# Mutating a nanobody against a Rid family hydrolase

The target was the Rid family detoxifying hydrolase from Buchnera aphidicola.

Target sequence: MKFKQIVSEKAPEAIGPYSQGVVFKNILFTSGQIPINKKLQIIPIDIFEQTKICLQNIGFILEKSNFQINEIIKIVIYTTKLEKIDLINNSYKKFFESYQMILPARTCIGVSKLPKNVDIEIEAIALKSKKE

Starting nanobody, numbered sequentially along the chain: DVQLVESGGGLVQAGGSLGLSCAASGTIIRDGYMGWYRQAPGKQREMVATSDRGGTAYYADSAKGRFTISRDNAKNTVYLQMNSLKPEDTAVYYCNYELFLRDGSDLDYWGQGTQVTVSS

Predicted structure:
């Protein structure tokens, strides 16, 4: 069995040797998404907005592969600013509450540095609902 | 059409207070997220405060303990009470209403902004 590469024109292009996302059977894995808004080519200064953009980029990858945001089952957050977890959680909650879903399992860890010197990077795993 | 109209800005001395308001039309604010953002000259617009649908408030570090966001759903209005103002609070303050679409993109609605100037 082979997995399929996902290429979304709305999410930032891969900046290295990886796929934005891959689908194997009914499971989607996204690459880590940094807070670049592809349309505007900007990285917000505040982590509240950076969190939003990471999650939006994940959403674009999901849409391209016909997964829905409410099908996300796992999130991993990497941040250089773990002391700002309340702001991260606020943005995160705002995003996911819009989709009326059970919140995914989550890991959030502090790291020393991220690509492009961003403050946050987020990856997701999604599981397709029953295919019938 | 959704319209947001800010008011209450002005000139105030450091240590003073201002109350901002944002009247919304074309939407019901009870159903969405409302926020206050600000933009100083030469800087990116930044989040100051948000209020979720249940009225729970969240603040940027720069605003915490000094600013209070609140809602009046009957008047379809959101407020920002700003206390202990500092010169670095000088900015245009914008009201925001945001909806996330199915693909994660958003529809943003912004007011015209109201100037807050804090003199030393």
């Amino acid at each position: 069995m082979k997995f399929k590469q996902i290429v979304s024109e709305k999410a930032p292009e891969a900046i290295g040797p990886y796929s934005q996302g891959v689908v194997f059977k009914n499971i989607l894995f996204t690459s880590g998404q940094i807070p670049i808004n592809k349309k505007l080519q900007i990285i917000p200064i505040d982590i509240f907005e950076q969190t939003k953009i990471c999650l939006q980029n994940i959403g674009f990858i999901l849409e391209k592969s016909n997964f829905q945001i409410n099908e996300i089952i796992k999130i991993v957050i990497y941040t250089t600013k773990l002391e700002k977890i309340d702001l991260i959680n606020n943005s995160y909650k705002k995003f996911f509450e819009s989709y009326q879903m059970i919140l995914p399992a989550r890991t959030c860890i502090g790291v020393s540095k991220l690509p492009k010197n961003v403050d946050i990077e987020i990856e997701a795993i999604a599981l397709k609902s029953k295919k019938e | 059409d959704v319209q947001l109209v800010e008011s209450g800005g002005g000139l105030v001395q450091a240590g003073g207070s201002l109350g901002l308001s944002c009247a919304a039309s074309g939407t019901i604010i009870r159903d969405g997220y409302m926020g206050w953002y600000r933009q100083a000259p030469g800087k990116q617009r930044e989040m100051v405060a948000t209020s979720d649908r249940g009225g729970t408030a969240y603040y940027a570090d720069s605003a915490k303990g000094r600013f209070t966001i609140s809602r009046d759903n009957a008047k379809n209005t959101v407020y920002l009470q700003m206390n202990s103002l500092k010169p670095e609070d000088t900015a245009v303050y914008y009201c925001n209403y945001e909806l996330f679409l199915r693909d994660g993109s958003d529809l943003d609605y912004w007011g015209q902004g109201t100037q807050v100037t804090v003199s030393s």

However reasonable they may seem, all structures and binding effects described here were computed, not measured.

Mutant 1. Y33F/D103Y was predicted to bind far worse than the starting nanobody, which remained the working design. Binder Y33 in CDR1 had rested against target K94 and hydrogen-bonded to E97, while D103 in CDR3 had formed a salt bridge with target K10. The mutations removed the hydroxyl and the charge suited to those interactions, but with no reliable complex modelled, the blame could not be divided.

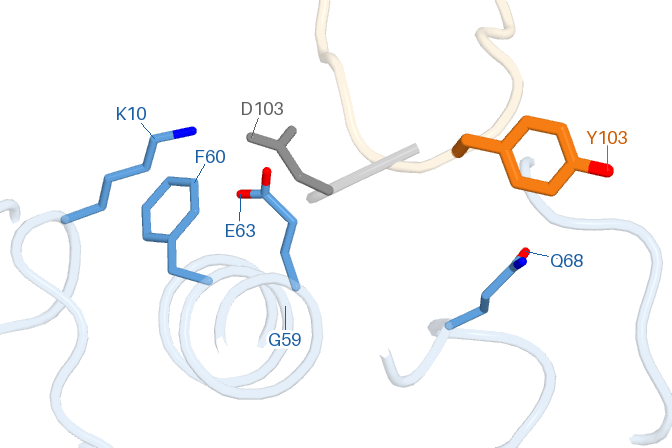
D103Y laid onto the earlier pose, with the old side chain gray, the new one orange and target K10, G59, F60, E63 and Q68 blue. Only one of the repeated predictions is pictured each time, with dashes for its possible hydrogen bonds; the text follows the consensus of the predictions, so the two can differ.

Mutant 2. R53N/S105M was strongly disfavored by the calculation. Binder R53 in CDR2 had only grazed target E97, and S105 in CDR3 had sat against target F60. Methionine can suit an aromatic neighbor, but the mutant found no dependable binding position, and these modest contacts did not explain so large a loss.

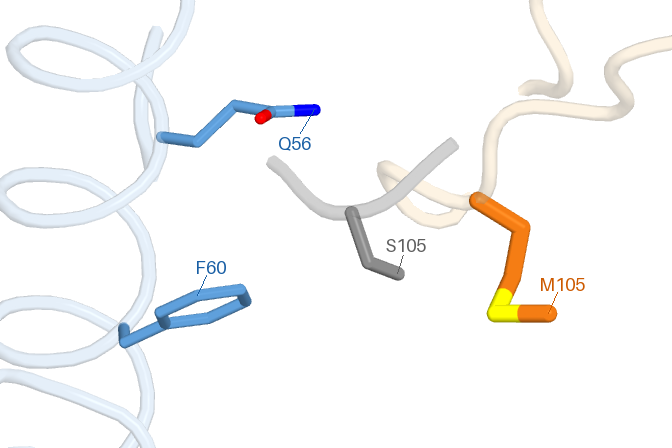
S105M overlaid on the earlier pose, beside target Q56 and F60.

Mutant 3. With E98R/R102K, predicted affinity decreased sharply. In CDR3, E98 had formed salt bridges with target K52 and K94, whereas R102 had scarcely reached the target. No convincing complex emerged, most plausibly because arginine at 98 brought a positive charge to the lysines that glutamate had attracted.

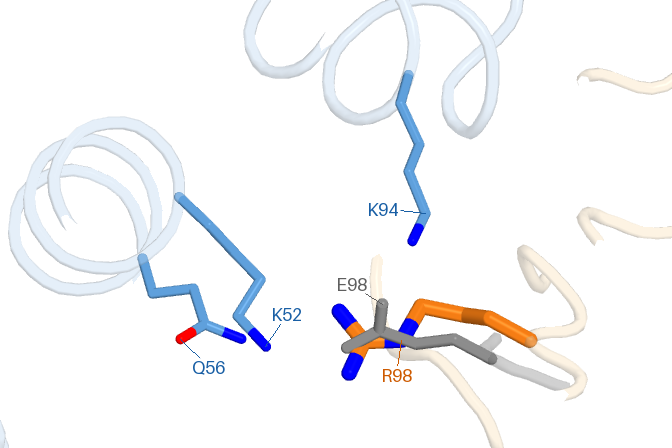
E98R placed on the earlier pose, with target K52, Q56 and K94.

Mutant 4. Y58T/G104Q was much less likely to bind, by the model, and its placement was uncertain. Binder Y58 in CDR2 had leaned on target N90 and hydrogen-bonded to K93, while the backbone of G104 in CDR3 had bonded to target Q56. Glycine permits turns that other residues resist, so replacing it may have distorted the loop, though neither mutation was tested alone.

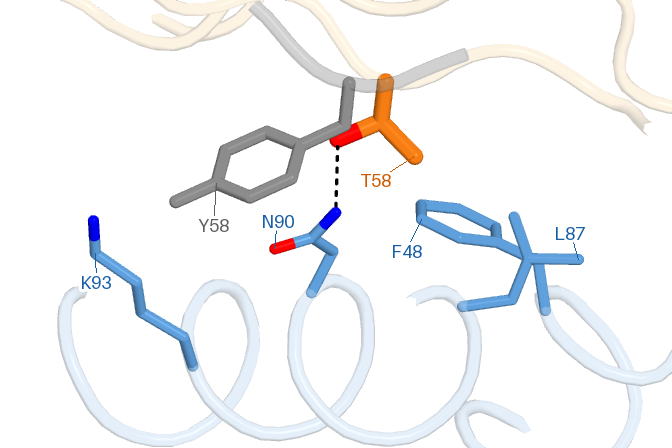
Y58T near target F48, L87, N90 and K93.

Mutant 5. Y33L was predicted to diminish binding. Leucine preserved the binder's packing against target K94 but could not replace tyrosine's hydrogen bond to E97. This single mutation suggested that nonpolar contact was only part of the job at position 33, and that the ring's polar tip also contributed.

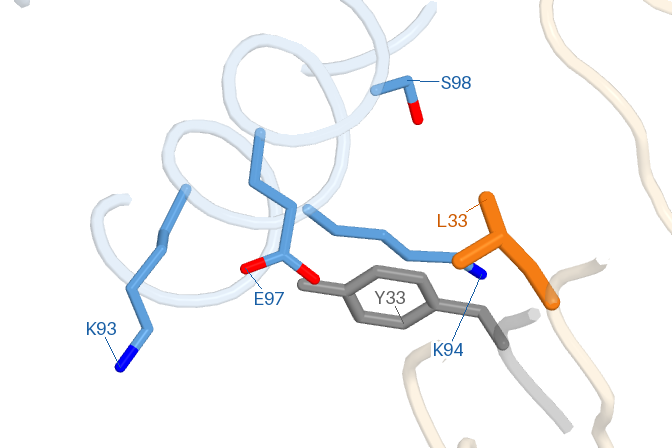
Y33L with target K93, K94, E97 and S98.

Mutant 6. Y59L/D103M brought a large decrease in predicted affinity. Binder Y59 in CDR2 had merely brushed target L87. Binder D103 had occupied a mixed environment, attracted to target K10 but close to the like charge of E63. Methionine removed both the attraction and the repulsion, and without a trustworthy structure the cause of the loss stayed unclear.

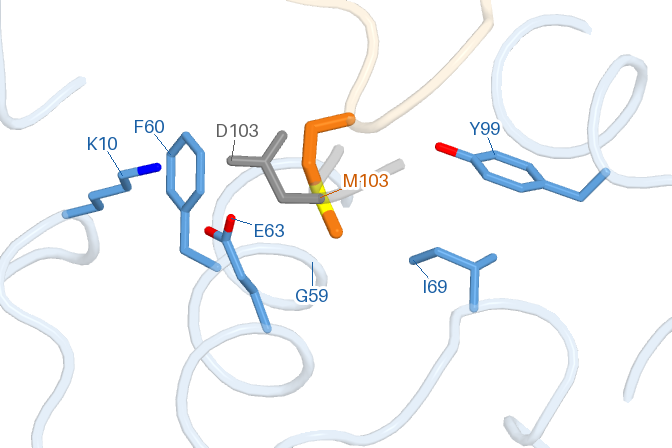
D103M among target K10, G59, F60, E63, I69 and Y99.

Mutant 7. The calculation disfavored Y58N/R102A. Binder N58 still touched target N90 and now hydrogen-bonded to it, but tyrosine's bond to K93 was gone. Alanine at binder position 102 kept faint contact with target I69 and Y99 while losing Q68. The new hydrogen bond was apparently too little compensation, although either mutation could have carried the cost.

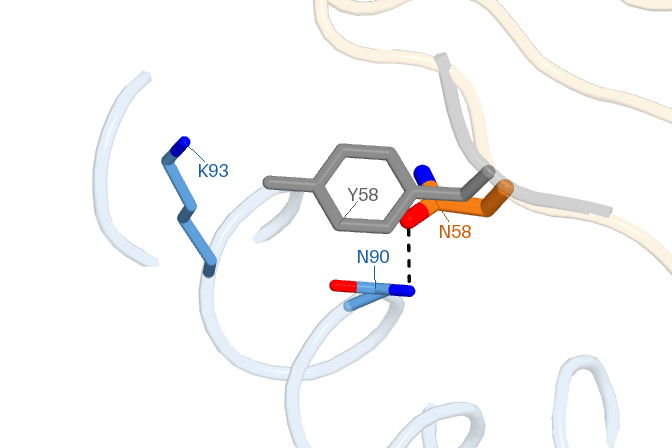
Y58N next to target N90 and K93.

Mutant 8. L101M/D103L was predicted to bind much worse. In CDR3, L101 had hydrogen-bonded to target Y99 through its backbone, which methionine could in principle also do. Leucine at 103 matched aspartate's branched shape but could not pair with target K10. The model failed to place the mutant reliably, leaving the separate effects unresolved.

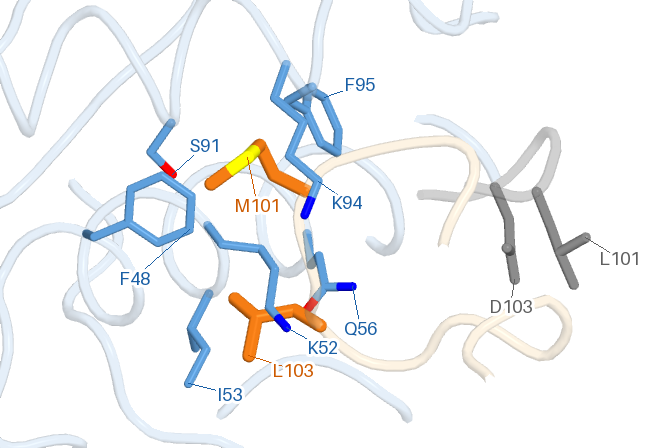
D103L and L101M laid onto the earlier pose, with target F48, K52, I53, Q56, S91, K94 and F95.

Mutant 9. Predicted affinity decreased steeply for Y59G/F100E, and no credible complex was found. Binder F100 in CDR3 had nestled among target K52, Q56, K94, F95, S98 and Y99. Nearby lysines might seem to invite glutamate, but their hydrocarbon stems and the aromatic residues offer a surface suited to a ring. Losing that packing probably hurt, and glycine at 59 may also have loosened CDR2.

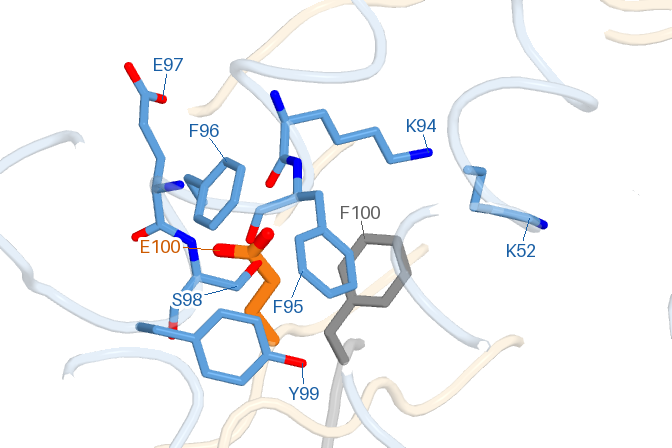
F100E superimposed on the earlier pose, among target K52, K94, F95, F96, E97, S98 and Y99.

Mutant 10. By the model, D103V/G104S was far less likely to bind. Valine gave up the salt bridge to target K10, and serine replaced the glycine whose backbone had bonded to target Q56. Both mutations narrow the shapes a backbone can adopt, so CDR3 may have fitted less easily, but the modelled complex was too uncertain to show this.

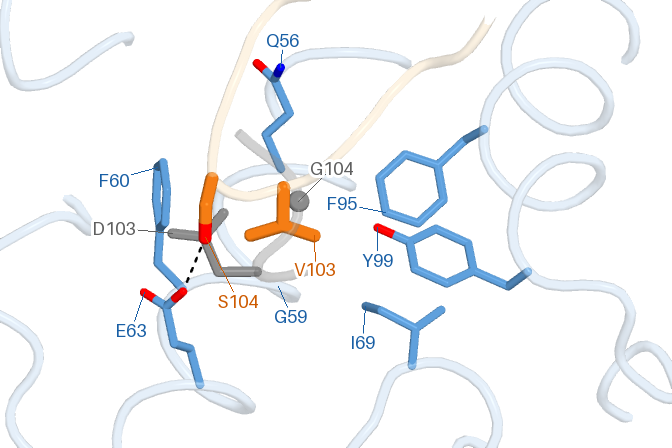
D103V and G104S with target Q56, G59, F60, E63, I69, F95 and Y99.

Mutant 11. Y58F/D106S was predicted to bind better and became the working design. Binder F58 stayed against target N90 without the hydrogen bond to K93. In CDR3, S106 retained aspartate's hydrogen bond to target Q56 but not its salt bridge to K52. The binder framework also lost links, from Q44 to target I43 and from D61 to target K84. These losses did not explain the gain, but suggested that some polar contacts were dispensable.

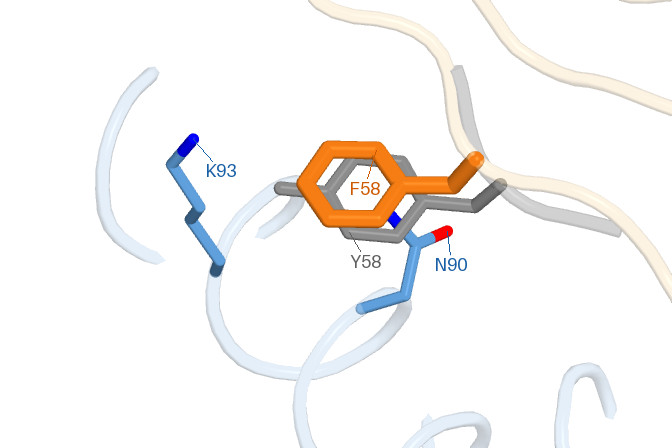
Y58F beside target N90 and K93.

Mutant 12. D103F increased predicted affinity and was carried forward. Aspartate had paired with target K10 while lying against F60 and the negatively charged E63; phenylalanine instead packed against E63 and Q68. Elsewhere, the backbone of binder G104 gained a hydrogen bond to target Y99, binder Q44 regained its bond to target I43, and binder S105 eased away from target F60. Relief of repulsion and new packing probably outweighed the lost salt bridge. The earlier losses involving position 103 may therefore have reflected the partner mutations, the particular side chains or the different background.

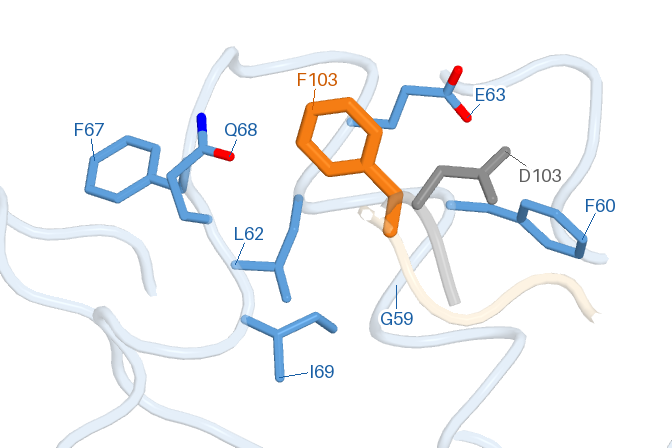
D103F among target G59, F60, L62, E63, F67, Q68 and I69.

Mutant 13. Y33R/L101R was predicted to diminish binding greatly, with no well-defined complex. Binder Y33 had contacted target K94 and E97, so arginine there could have met repulsion from the lysine as well as attraction from the glutamate. Arginine at binder position 101 might also have disturbed the backbone bond to target Y99.

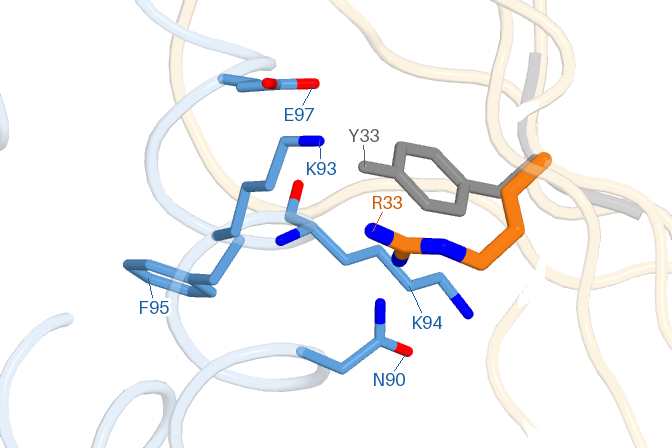
Y33R overlaid on the earlier pose, near target N90, K93, K94, F95 and E97.

Mutant 14. Y59N/S105N left predicted affinity essentially unchanged and was not kept. Binder position 59 lost its glancing contact with target L87, while N105 settled against target F60 more fully than serine had. Either both mutations mattered little or their effects cancelled.

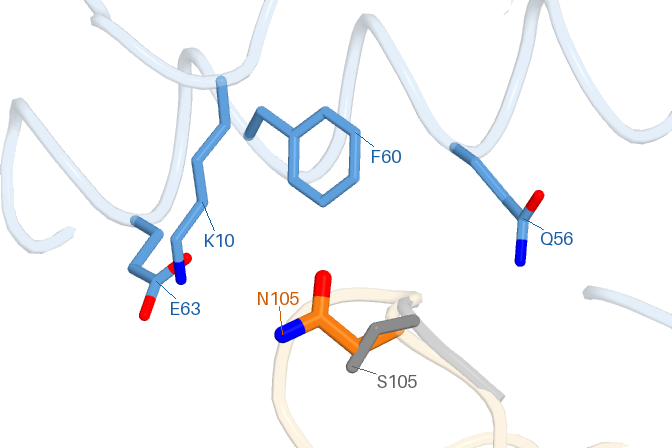
S105N with target K10, Q56, F60 and E63.

Mutant 15. F58G/L99V was favored by the calculation and became the working design. Without its ring, binder position 58 no longer packed against target N90 and only skimmed it and L87. Position 99 in CDR3 made no lasting target contact before or after. Binder E46 gained packing against target I45, while binder T50 lost its hydrogen bond to target N90. A small change in seating or loop shape was possible, but the contacts gave no clear reason for the gain, and neither mutation could be credited alone.

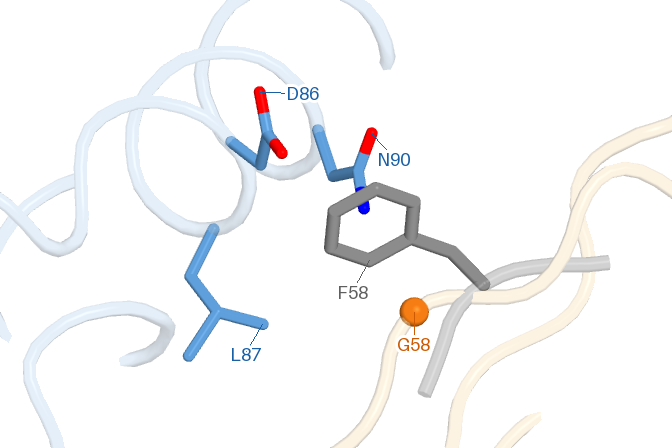
F58G near target D86, L87 and N90.

Mutant 16. For F100L/S105L, predicted affinity decreased greatly. Binder L100 reached only target K94 and S98, giving up the ring's contacts with K52, Q56, F95 and Y99, and binder S106 lost its bond to target Q56. Binder L105 met target F60, and new links joined binder F103 to target Y99 and binder D108 to target K52. These did not compensate, suggesting that position 100 needed a broad ring as well as hydrophobicity.

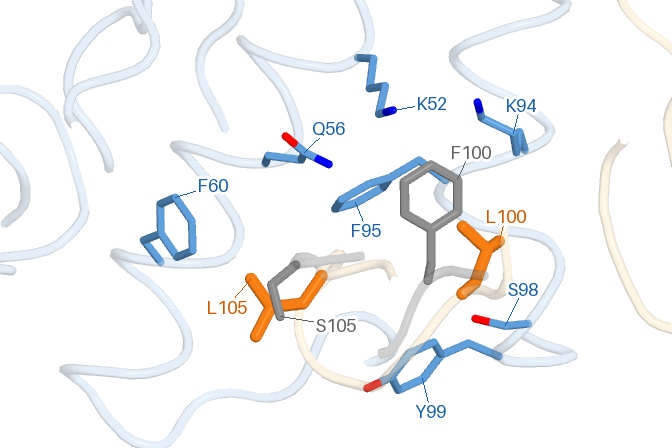
F100L and S105L with target K52, Q56, F60, K94, F95, S98 and Y99.

Mutant 17. The calculation heavily disfavored F100P/F103M. Binder P100 touched only target K94, and binder S106 again lost its bond to target Q56. Binder M103 kept contact with target Q68 and added a backbone bond to Y99 but left E63, while binder Y33 gained packing against target E97. Every mutant lacking F100 had fared badly, pointing to that ring, though each carried a second mutation.

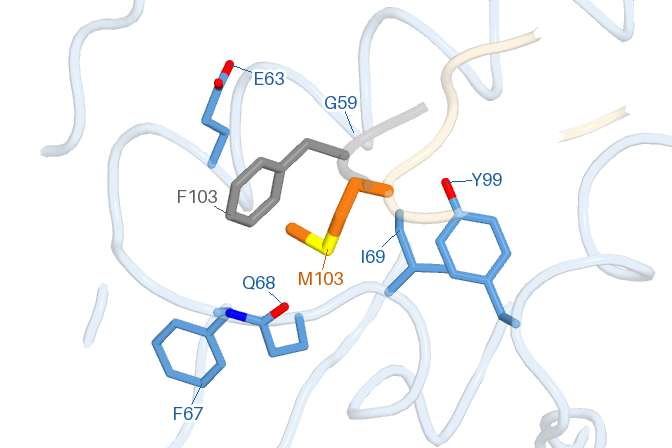
F103M beside target G59, E63, F67, Q68, I69 and Y99.

Mutant 18. Y33R/S105M was predicted to bind far worse and could not be placed with confidence. It replaced the binder tyrosine that had engaged target K94 and E97, and enlarged a serine that had lightly touched target Q56 and F60. Both mutations had appeared in other strongly disfavored pairs, so either could have been responsible.

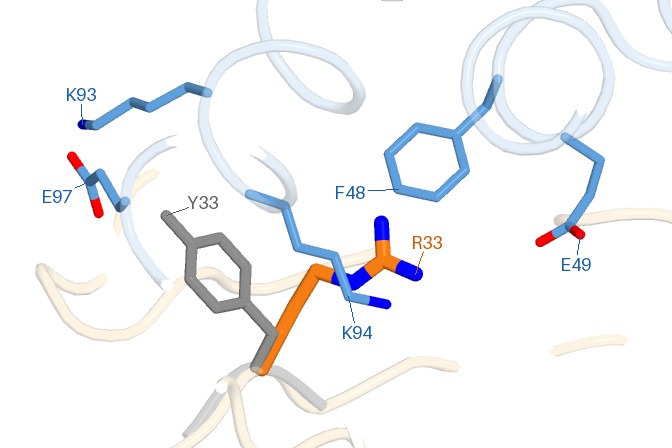
Y33R laid onto the earlier pose, with target F48, E49, K93, K94 and E97.

The best design overall was mutant 15, which carried Y58G/L99V/D103F/D106S relative to the start. It was predicted to bind far better than the starting nanobody, with a confidently modelled interface.

Final sequence: DVQLVESGGGLVQAGGSLGLSCAASGTIIRDGYMGWYRQAPGKQREMVATSDRGGTAGYADSAKGRFTISRDNAKNTVYLQMNSLKPEDTAVYYCNYEVFLRFGSSLDYWGQGTQVTVSS

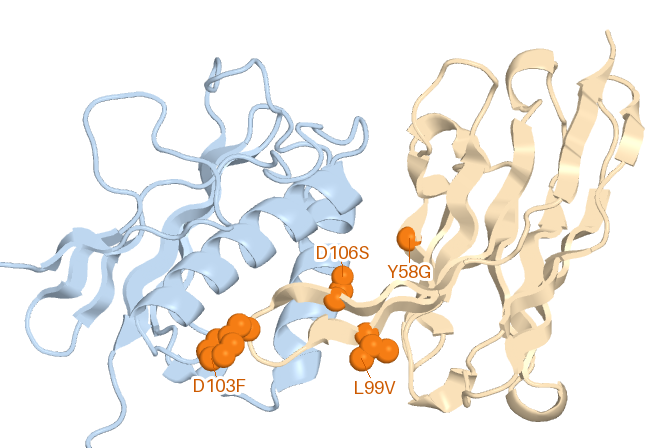
The whole final complex, with the target pale blue, the binder pale orange and the side chains that differ from the start as orange spheres.

The predictions favored a binder anchored through CDR3. It had an aromatic F100 in the helical patch around target F95 and Y99, an acidic E98 paired with target K52 and K94, and phenylalanine in preference to aspartate at 103, beside target E63 and Q68. The backbones of binder L101 and G104, along with a small polar S106, supplied hydrogen bonds around target Y99 and Q56, and binder R102 bonded to target Q68. In CDR1, tyrosine at 33 combined packing with a hydrogen bond to target E97.

CDR2 and the framework completed the modelled interface, largely through residues that were never varied. Binder D52, R53 and D61 formed salt bridges with target K93, E97 and K84, respectively. Binder Y37 hydrogen-bonded to target E49, binder Q44 and E46 met the target loop around I45, and binder M47 and T50 lay against target F48. Position 58 needed no ring, at least alongside V99.

The predictions argued against leucine at 33 and, less directly because the mutations came in pairs, against arginine at 33 or 98, losing the ring at 100, or replacing the glycine at 104.